Editing a minibinder against HypA

The target is the hydrogenase maturation factor HypA from Alphaproteobacteria.

Target sequence: MHELSITRNIVAIVAEAAKGRPVDRVTLEVGRLSGVMSTAIAFCFDVVAKGTALEAAQLQIKEIDGRARCHDCGDEFDTPDLYTSCPCGSHRFTRLRGEELKIKTMELREVA

Starting binder sequence: NRVERRLKRILRRRLSRGFRRFLRRFRRENPDADEEEIELWRGLFEHLLSVLARIAAKNGGDLNAARRLARRYARKNFSADLRGFFRELAKEF

Modelled complex:
């Protein structure tokens, strides 16, 4: 349900934006901290896109690594999972990236 | 591809019980699911059959290659519904 619903929403948004023109490529950004595996989206995409403007589209997924900035030491550090804290020992940090689940670009087929 | 179509028929016959078992449980656990979602699950089943048939065909018709792929997907950390889908199908191998 979760991955299937997410994929349905993505396809619906792109298809609406395409205004009936075929889509050649869709690029998604998926954060490693998003809770959604890219392989699940890719698996669902072929089925969900069938019969839409995206039926022949290439799906490209860019995985975004987690990263944060510490409020105590000021350093940026990698956050490979949700449990990682600053190497300085601080729990006071702001996530900079890694939670993305969004459409980055779409490329439409245009007659030359 | 004639080989892929034959292998897909064999795999459909073998895996259909597992897919019906998954759908029965999914409907019971998700009474609000509409028919469009059920049809998407049917589409996912057909898509998986095509993928498994292609892998088996590339390996000389060896269904063990298809089994290994299905078992690998059943172990991935997907959402509960998608894990259930692959797990029920993997049981038929």
């Amino acid at each position: 349900m979760h991955e299937l619903s997410i994929t349905r929403n993505i396809v619906a948004i792109v298809a609406e934006a395409a205004k009936g023109r075929p889509v050649d490529r869709v690029t998604l950004e998926v954060g490693r901290l998003s809770g959604v595996m890219s392989t699940a989206i890719a698996f669902c995409f072929d089925v969900v896109a069938k019969g839409t403007a995206l039926e022949a589209a290439q799906l490209q997924i860019k995985e975004i690594d987690g990263r944060a900035r510490c409020h105590d030491c000021g350093d940026e550090f990698d956050t490979p999972d949700l449990y990682t804290s600053c190497p300085c020992g601080s729990h006071r940090f702001t996530r900079l990236r890694g939670e993305e689940l969004k459409i980055k670009t779409m490329e439409l087929r245009e007659v030359a | 591809n004639r080989v892929e179509r034959r292998l897909k028929r064999i795999l459909r016959r073998r895996l259909s019980r597992g897919f019906r078992r998954f759908l029965r449980r999914f409907r019971r656990e998700n009474p609000d699911a509409d028919e469009e979602e059920i049809e998407l699950w049917r589409g996912l089943f057909e898509h998986l059959l095509s993928v498994l048939a292609r892998i088996a065909a590339k390996n000389g018709g060896d269904l063990n290659a298809a089994r290994r792929l299905a078992r690998r997907y059943a172990r991935k950390n997907f959402s509960a519904d998608l894990r259930g889908f692959f797990r029920e199908l993997a049981k038929e191998f």

All structures and outcomes here are computed predictions, not experimental measurements.

What happens when the binder changes from F to R at position 85, in helix 4?

Prediction: The edit is expected to reduce affinity. The phenylalanine only grazes target F43, yet with arginine the binder can no longer be placed reliably on the target. A charge may be unwelcome so near that aromatic ring. The starting design remains the baseline, the design on which the next edit is made.

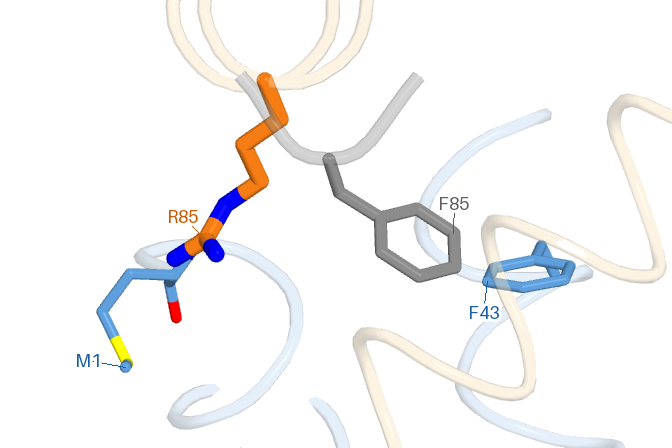
F to R at binder position 85 with target M1 and F43, showing the old side chain in gray, the new one in orange and target residues in blue. Here and below, any dashes link polar atoms that lie close in one sampled model; the description keeps to bonds found in a majority of the models.

What does H to V at position 47, in helix 2, do?

Prediction: The result is a predicted loss of affinity. The histidine rests against target F43, D46 and V47, whereas the valine variant has no dependable binding arrangement. Valine is probably too short to span these residues, and it offers the aspartate no polar partner. The baseline stands.

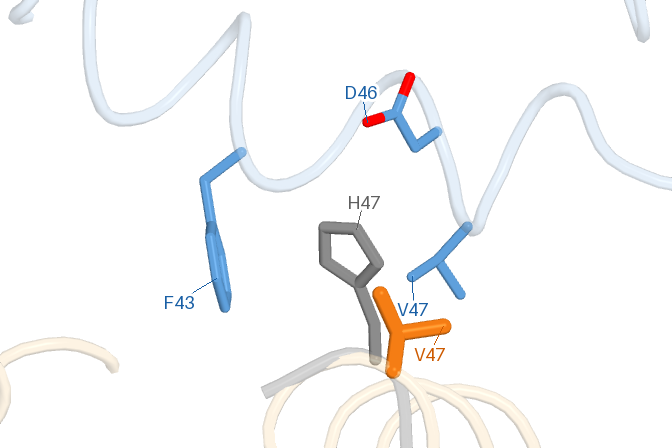
H to V at binder position 47, overlaid on the earlier design's pose, with target F43, D46 and V47.

How does the binder respond to R to S at position 75, in helix 3?

Prediction: This edit is expected to enhance affinity greatly, and the variant becomes the baseline. Neither side chain makes lasting contact with the target, but elsewhere binder L82 now meets target E3, and binder F85 settles against target F43. Removing a long, charged side chain may let the helices seat differently, though direct contacts do not explain the gain.

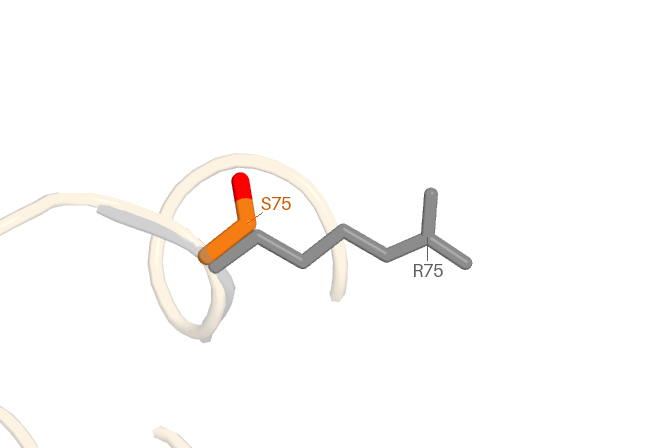
R to S at binder position 75, with no target residue near enough to draw.

What follows from F to L at position 86, in helix 4?

Prediction: A large loss of affinity is predicted, so the edit is dropped. The phenylalanine lies against target F43, which leucine hardly reaches. Binder L44 also loses target C44, binder H47 loses target F43, and binder L82 loses target E3. Leucine is still hydrophobic, so the ring's size and shape seem to matter.

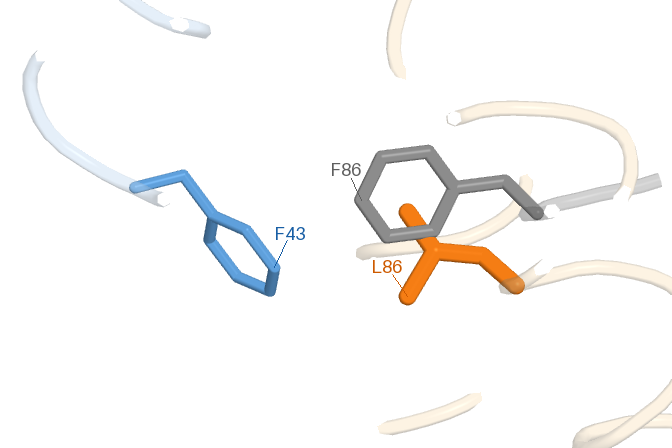
F to L at binder position 86, with target F43.

What about H to K at position 47, in helix 2?

Prediction: This time there is a predicted gain in affinity. Lysine keeps the histidine's contacts with target F43, D46 and V47, adding a salt bridge to D46 and a hydrogen bond to the F43 backbone. A flexible carbon chain with a positive tip seems well suited to a hydrophobic patch with an acidic edge. Binder E37 also gains a salt bridge to target R8, while the recently gained contacts of binder L82 and F85 lapse. K47 joins S75 in the baseline.

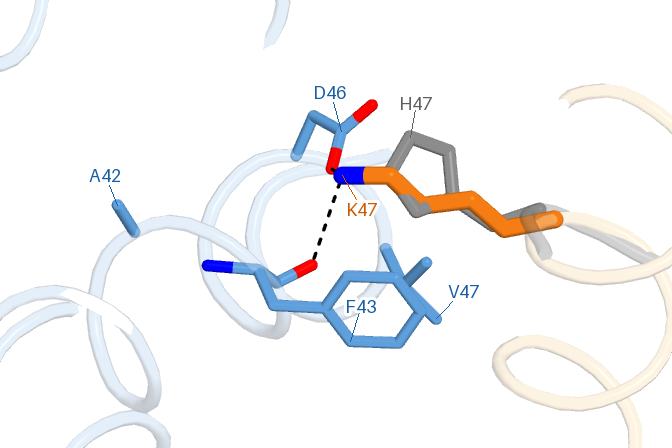
H to K at binder position 47, with target A42, F43, D46 and V47.

What comes of pairing G to M at position 43, in helix 2, with L to I at position 82, in helix 4?

Prediction: Together they are expected to reduce affinity sharply. Methionine reaches target V47 and K50, where glycine only skimmed V47. Isoleucine, however, trades leucine's packing against target A40 for glancing contacts with target M1, E3, A40 and C44. Binder E37 loses target R8, and binder Y73 loses target F43. Either the added bulk or the altered branching could be responsible, and neither edit is kept.

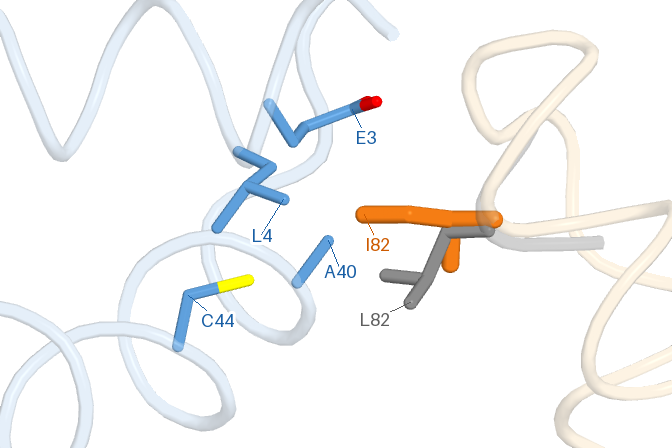
L to I at binder position 82, with target E3, L4, A40 and C44.

How does a variant fare with D to E at position 34, in a loop, and L to A at position 48, in helix 2?

Prediction: Expected affinity is about the same, and the baseline stays. Glutamate gives up the aspartate's salt bridge to target R8, and alanine scarcely reaches target F43, which leucine leaned on. Binder E37 and Y73 also lose target R8 and F43, respectively. Meanwhile binder F78 exchanges target M37 for F43, and binder N77 gains a backbone hydrogen bond to target T39. These changes may offset one another.

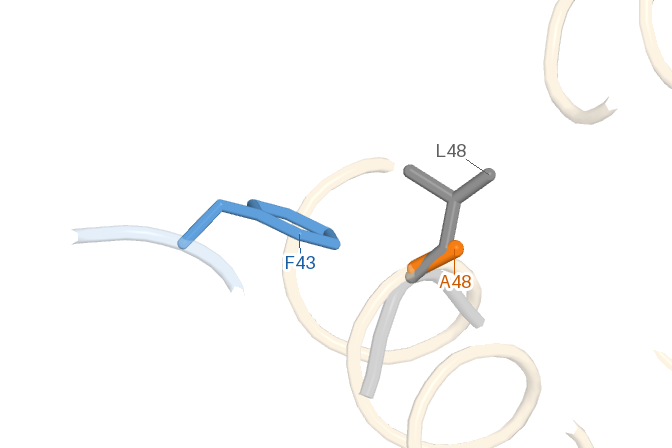
L to A at binder position 48, with target F43.

What is the effect of L to Y at position 44, in helix 2?

Prediction: The variant shows a large predicted loss of affinity and is set aside. Leucine sits among target L4, F43, C44 and V47. Tyrosine touches all of these plus target V48, but binder Y73 parts from target F43. A bulky ring with a polar hydroxyl may fit this hydrophobic patch poorly, even though it reaches more of it.

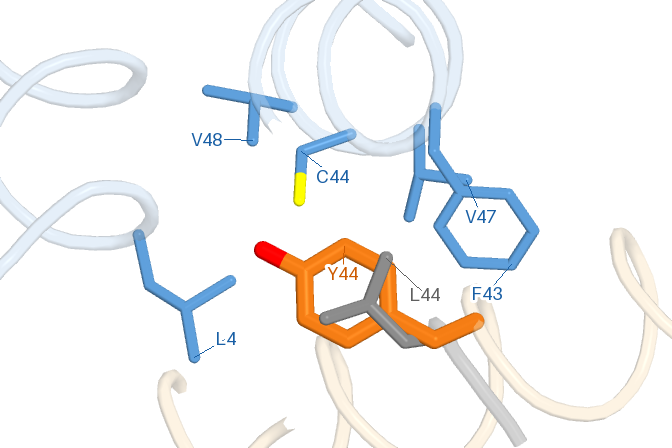
L to Y at binder position 44, with target L4, F43, C44, V47 and V48.

What does F to Y at position 86, in helix 4, bring?

Prediction: It is expected to reduce affinity, so phenylalanine stays. Tyrosine adds only a hydroxyl, yet packing against target F43 dwindles to a light touch. That group may need room or a hydrogen-bond partner that the site does not supply.

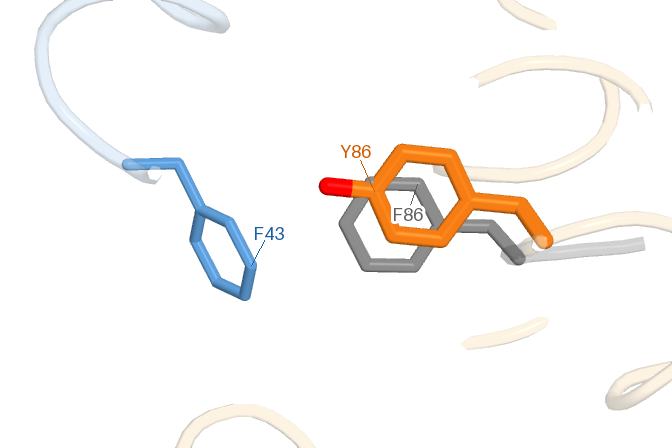
F to Y at binder position 86, with target F43.

What happens with N to P at position 77, in a loop?

Prediction: Affinity is predicted to be essentially unchanged. Proline rests on target M37, which asparagine only brushed, while binder Y73 loses target F43. The loop appears to tolerate a rigid, nonpolar residue without profiting from it. The edit is not carried forward.

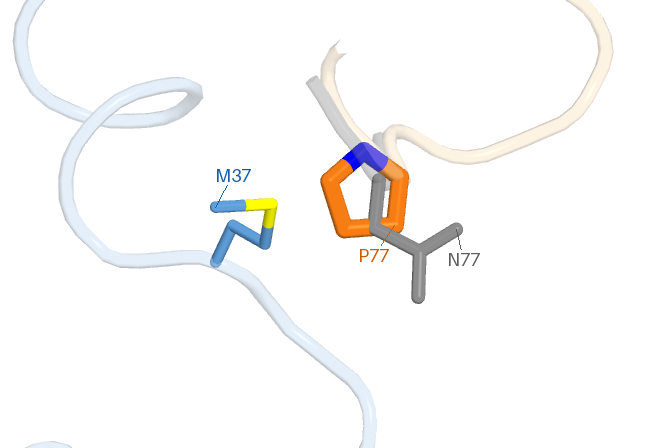
N to P at binder position 77, with target M37.

How does K to R at position 47, in helix 2, compare with the baseline?

Prediction: A loss of affinity is expected, and lysine is retained. Arginine preserves the salt bridge to target D46, the hydrogen bond to the target F43 backbone and the packing with target F43 and V47, but no longer packs against D46. Binder E37, Y73 and D81 also lose contacts with target R8, F43 and H2, respectively. The charge is the same, so arginine's broader tip may be the difficulty.

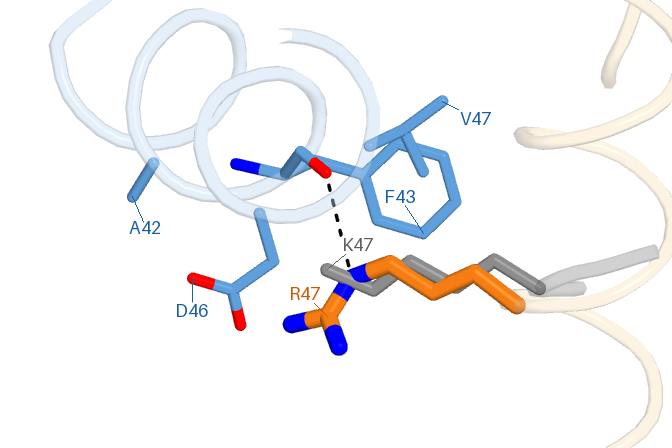
K to R at binder position 47, with target A42, F43, D46 and V47.

What if F to I at position 78, in a loop, accompanies F to W at position 86, in helix 4?

Prediction: The pair brings a steep predicted loss of affinity and is discarded. Binder F78 covers target M37 and A40, whereas isoleucine just grazes M37. Tryptophan maintains the contact with target F43. Binder S79 loses its backbone hydrogen bond to target E3, and binder E37 and Y73 lose target R8 and F43. A less supported loop or crowding by the larger ring could explain this, but the edits cannot be judged separately.

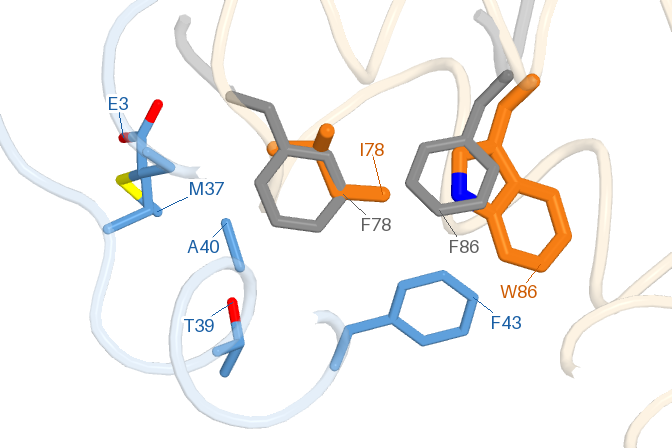
F to I at binder position 78 and F to W at position 86, with target E3, M37, T39, A40 and F43.

What results from V to I at position 51, in helix 2, together with K to Q at position 76, in a loop?

Prediction: The combination is expected to enhance affinity, and both edits enter the baseline. Valine has no consistent target contact, while isoleucine just reaches target F43. Lysine's faint contact with target T39 gives way to glutamine's faint contact with target M37. Extra hydrophobic bulk or the removal of a charge might help, but such light contacts explain little, and neither edit can take the credit alone.

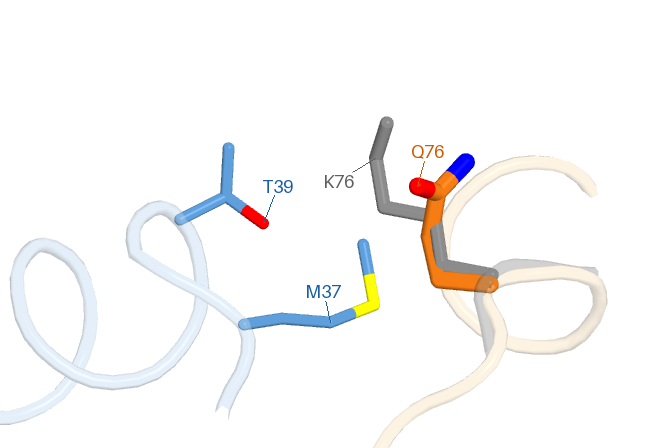
K to Q at binder position 76, with target M37 and T39.

What does L to Y at position 44, in helix 2, do on this baseline?

Prediction: Again there is a predicted loss of affinity, and leucine stays. Both side chains contact target L4, F43, C44 and V47. With tyrosine, though, binder D34 and E37 lose their salt bridges to target R8, and binder E36 stops packing against it. The larger ring may nudge this end of the helix out of place.

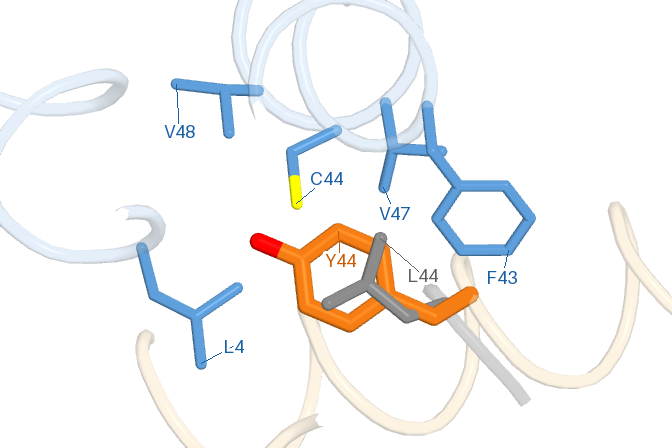
L to Y at binder position 44, with target L4, F43, C44, V47 and V48.

How does L to F at position 82, in helix 4, play out?

Prediction: The edit is expected to reduce affinity and is not kept. Phenylalanine retains leucine's contact with target A40 and adds target F43 and C44. However, binder F78 comes away from target M37, and binder S79 loses its backbone hydrogen bond to target E3. The ring seems to gain its contacts at the neighboring loop's expense.

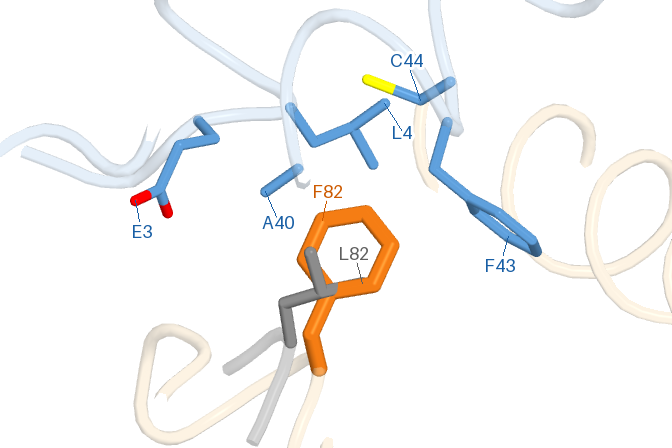
L to F at binder position 82, with target E3, L4, A40, F43 and C44.

What about I to M at position 51, in helix 2?

Prediction: No appreciable change in affinity is expected. Methionine lies against target F43, which isoleucine only brushed, and binder F85 also gains contact with that ring. The contacts do not explain why this brings no benefit. The baseline keeps isoleucine.

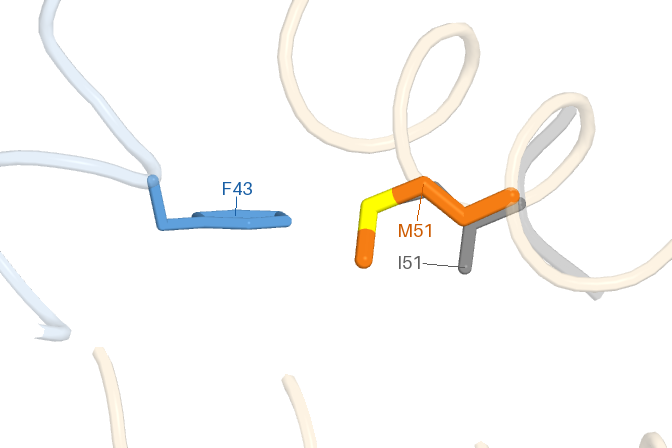
I to M at binder position 51, with target F43.

The best design overall carries H to K at position 47, V to I at position 51, R to S at position 75 and K to Q at position 76. It has a confidently modelled interface and a large predicted gain in affinity over the start.

Final binder sequence: NRVERRLKRILRRRLSRGFRRFLRRFRRENPDADEEEIELWRGLFEKLLSILARIAAKNGGDLNAARRLARRYASQNFSADLRGFFRELAKEF

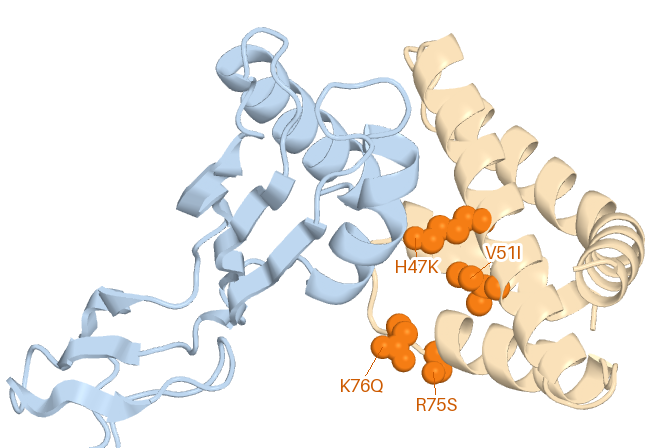
The final complex, with the target in pale blue, the binder in pale orange and side chains that differ from the start as orange spheres.

Against this target, the predictions favor closely fitted hydrophobic side chains around target F43 and its neighbors. On the binder, that means leucine at 44 among target L4, F43, C44 and V47, phenylalanine at 86 against target F43, and leucine at 82 against target A40. Binder L40, W41, Y73 and F78 extend this surface, although none is edited on its own.

Around that patch, the predictions favor matched polar groups. Lysine is the best residue tried at binder position 47, where it combines packing with a salt bridge to target D46. In the final model, the binder's acidic D34, E36 and E37 pair with target R8, while binder S79 and D81 hydrogen-bond to the target's N-terminal M1, H2 and E3. Serine is preferred to arginine at binder position 75 despite making no steady contact, and I51 and Q76 are favored as a pair.

The predictions argue against giving the binder tyrosine at 44, valine or arginine at 47, phenylalanine at 82, arginine at 85, or leucine or tyrosine at 86. They also disfavor binder M43 combined with I82, and I78 combined with W86. A side chain that touches more of HypA does not necessarily raise predicted affinity, so judge each edit by what happens to the rest of the interface as well.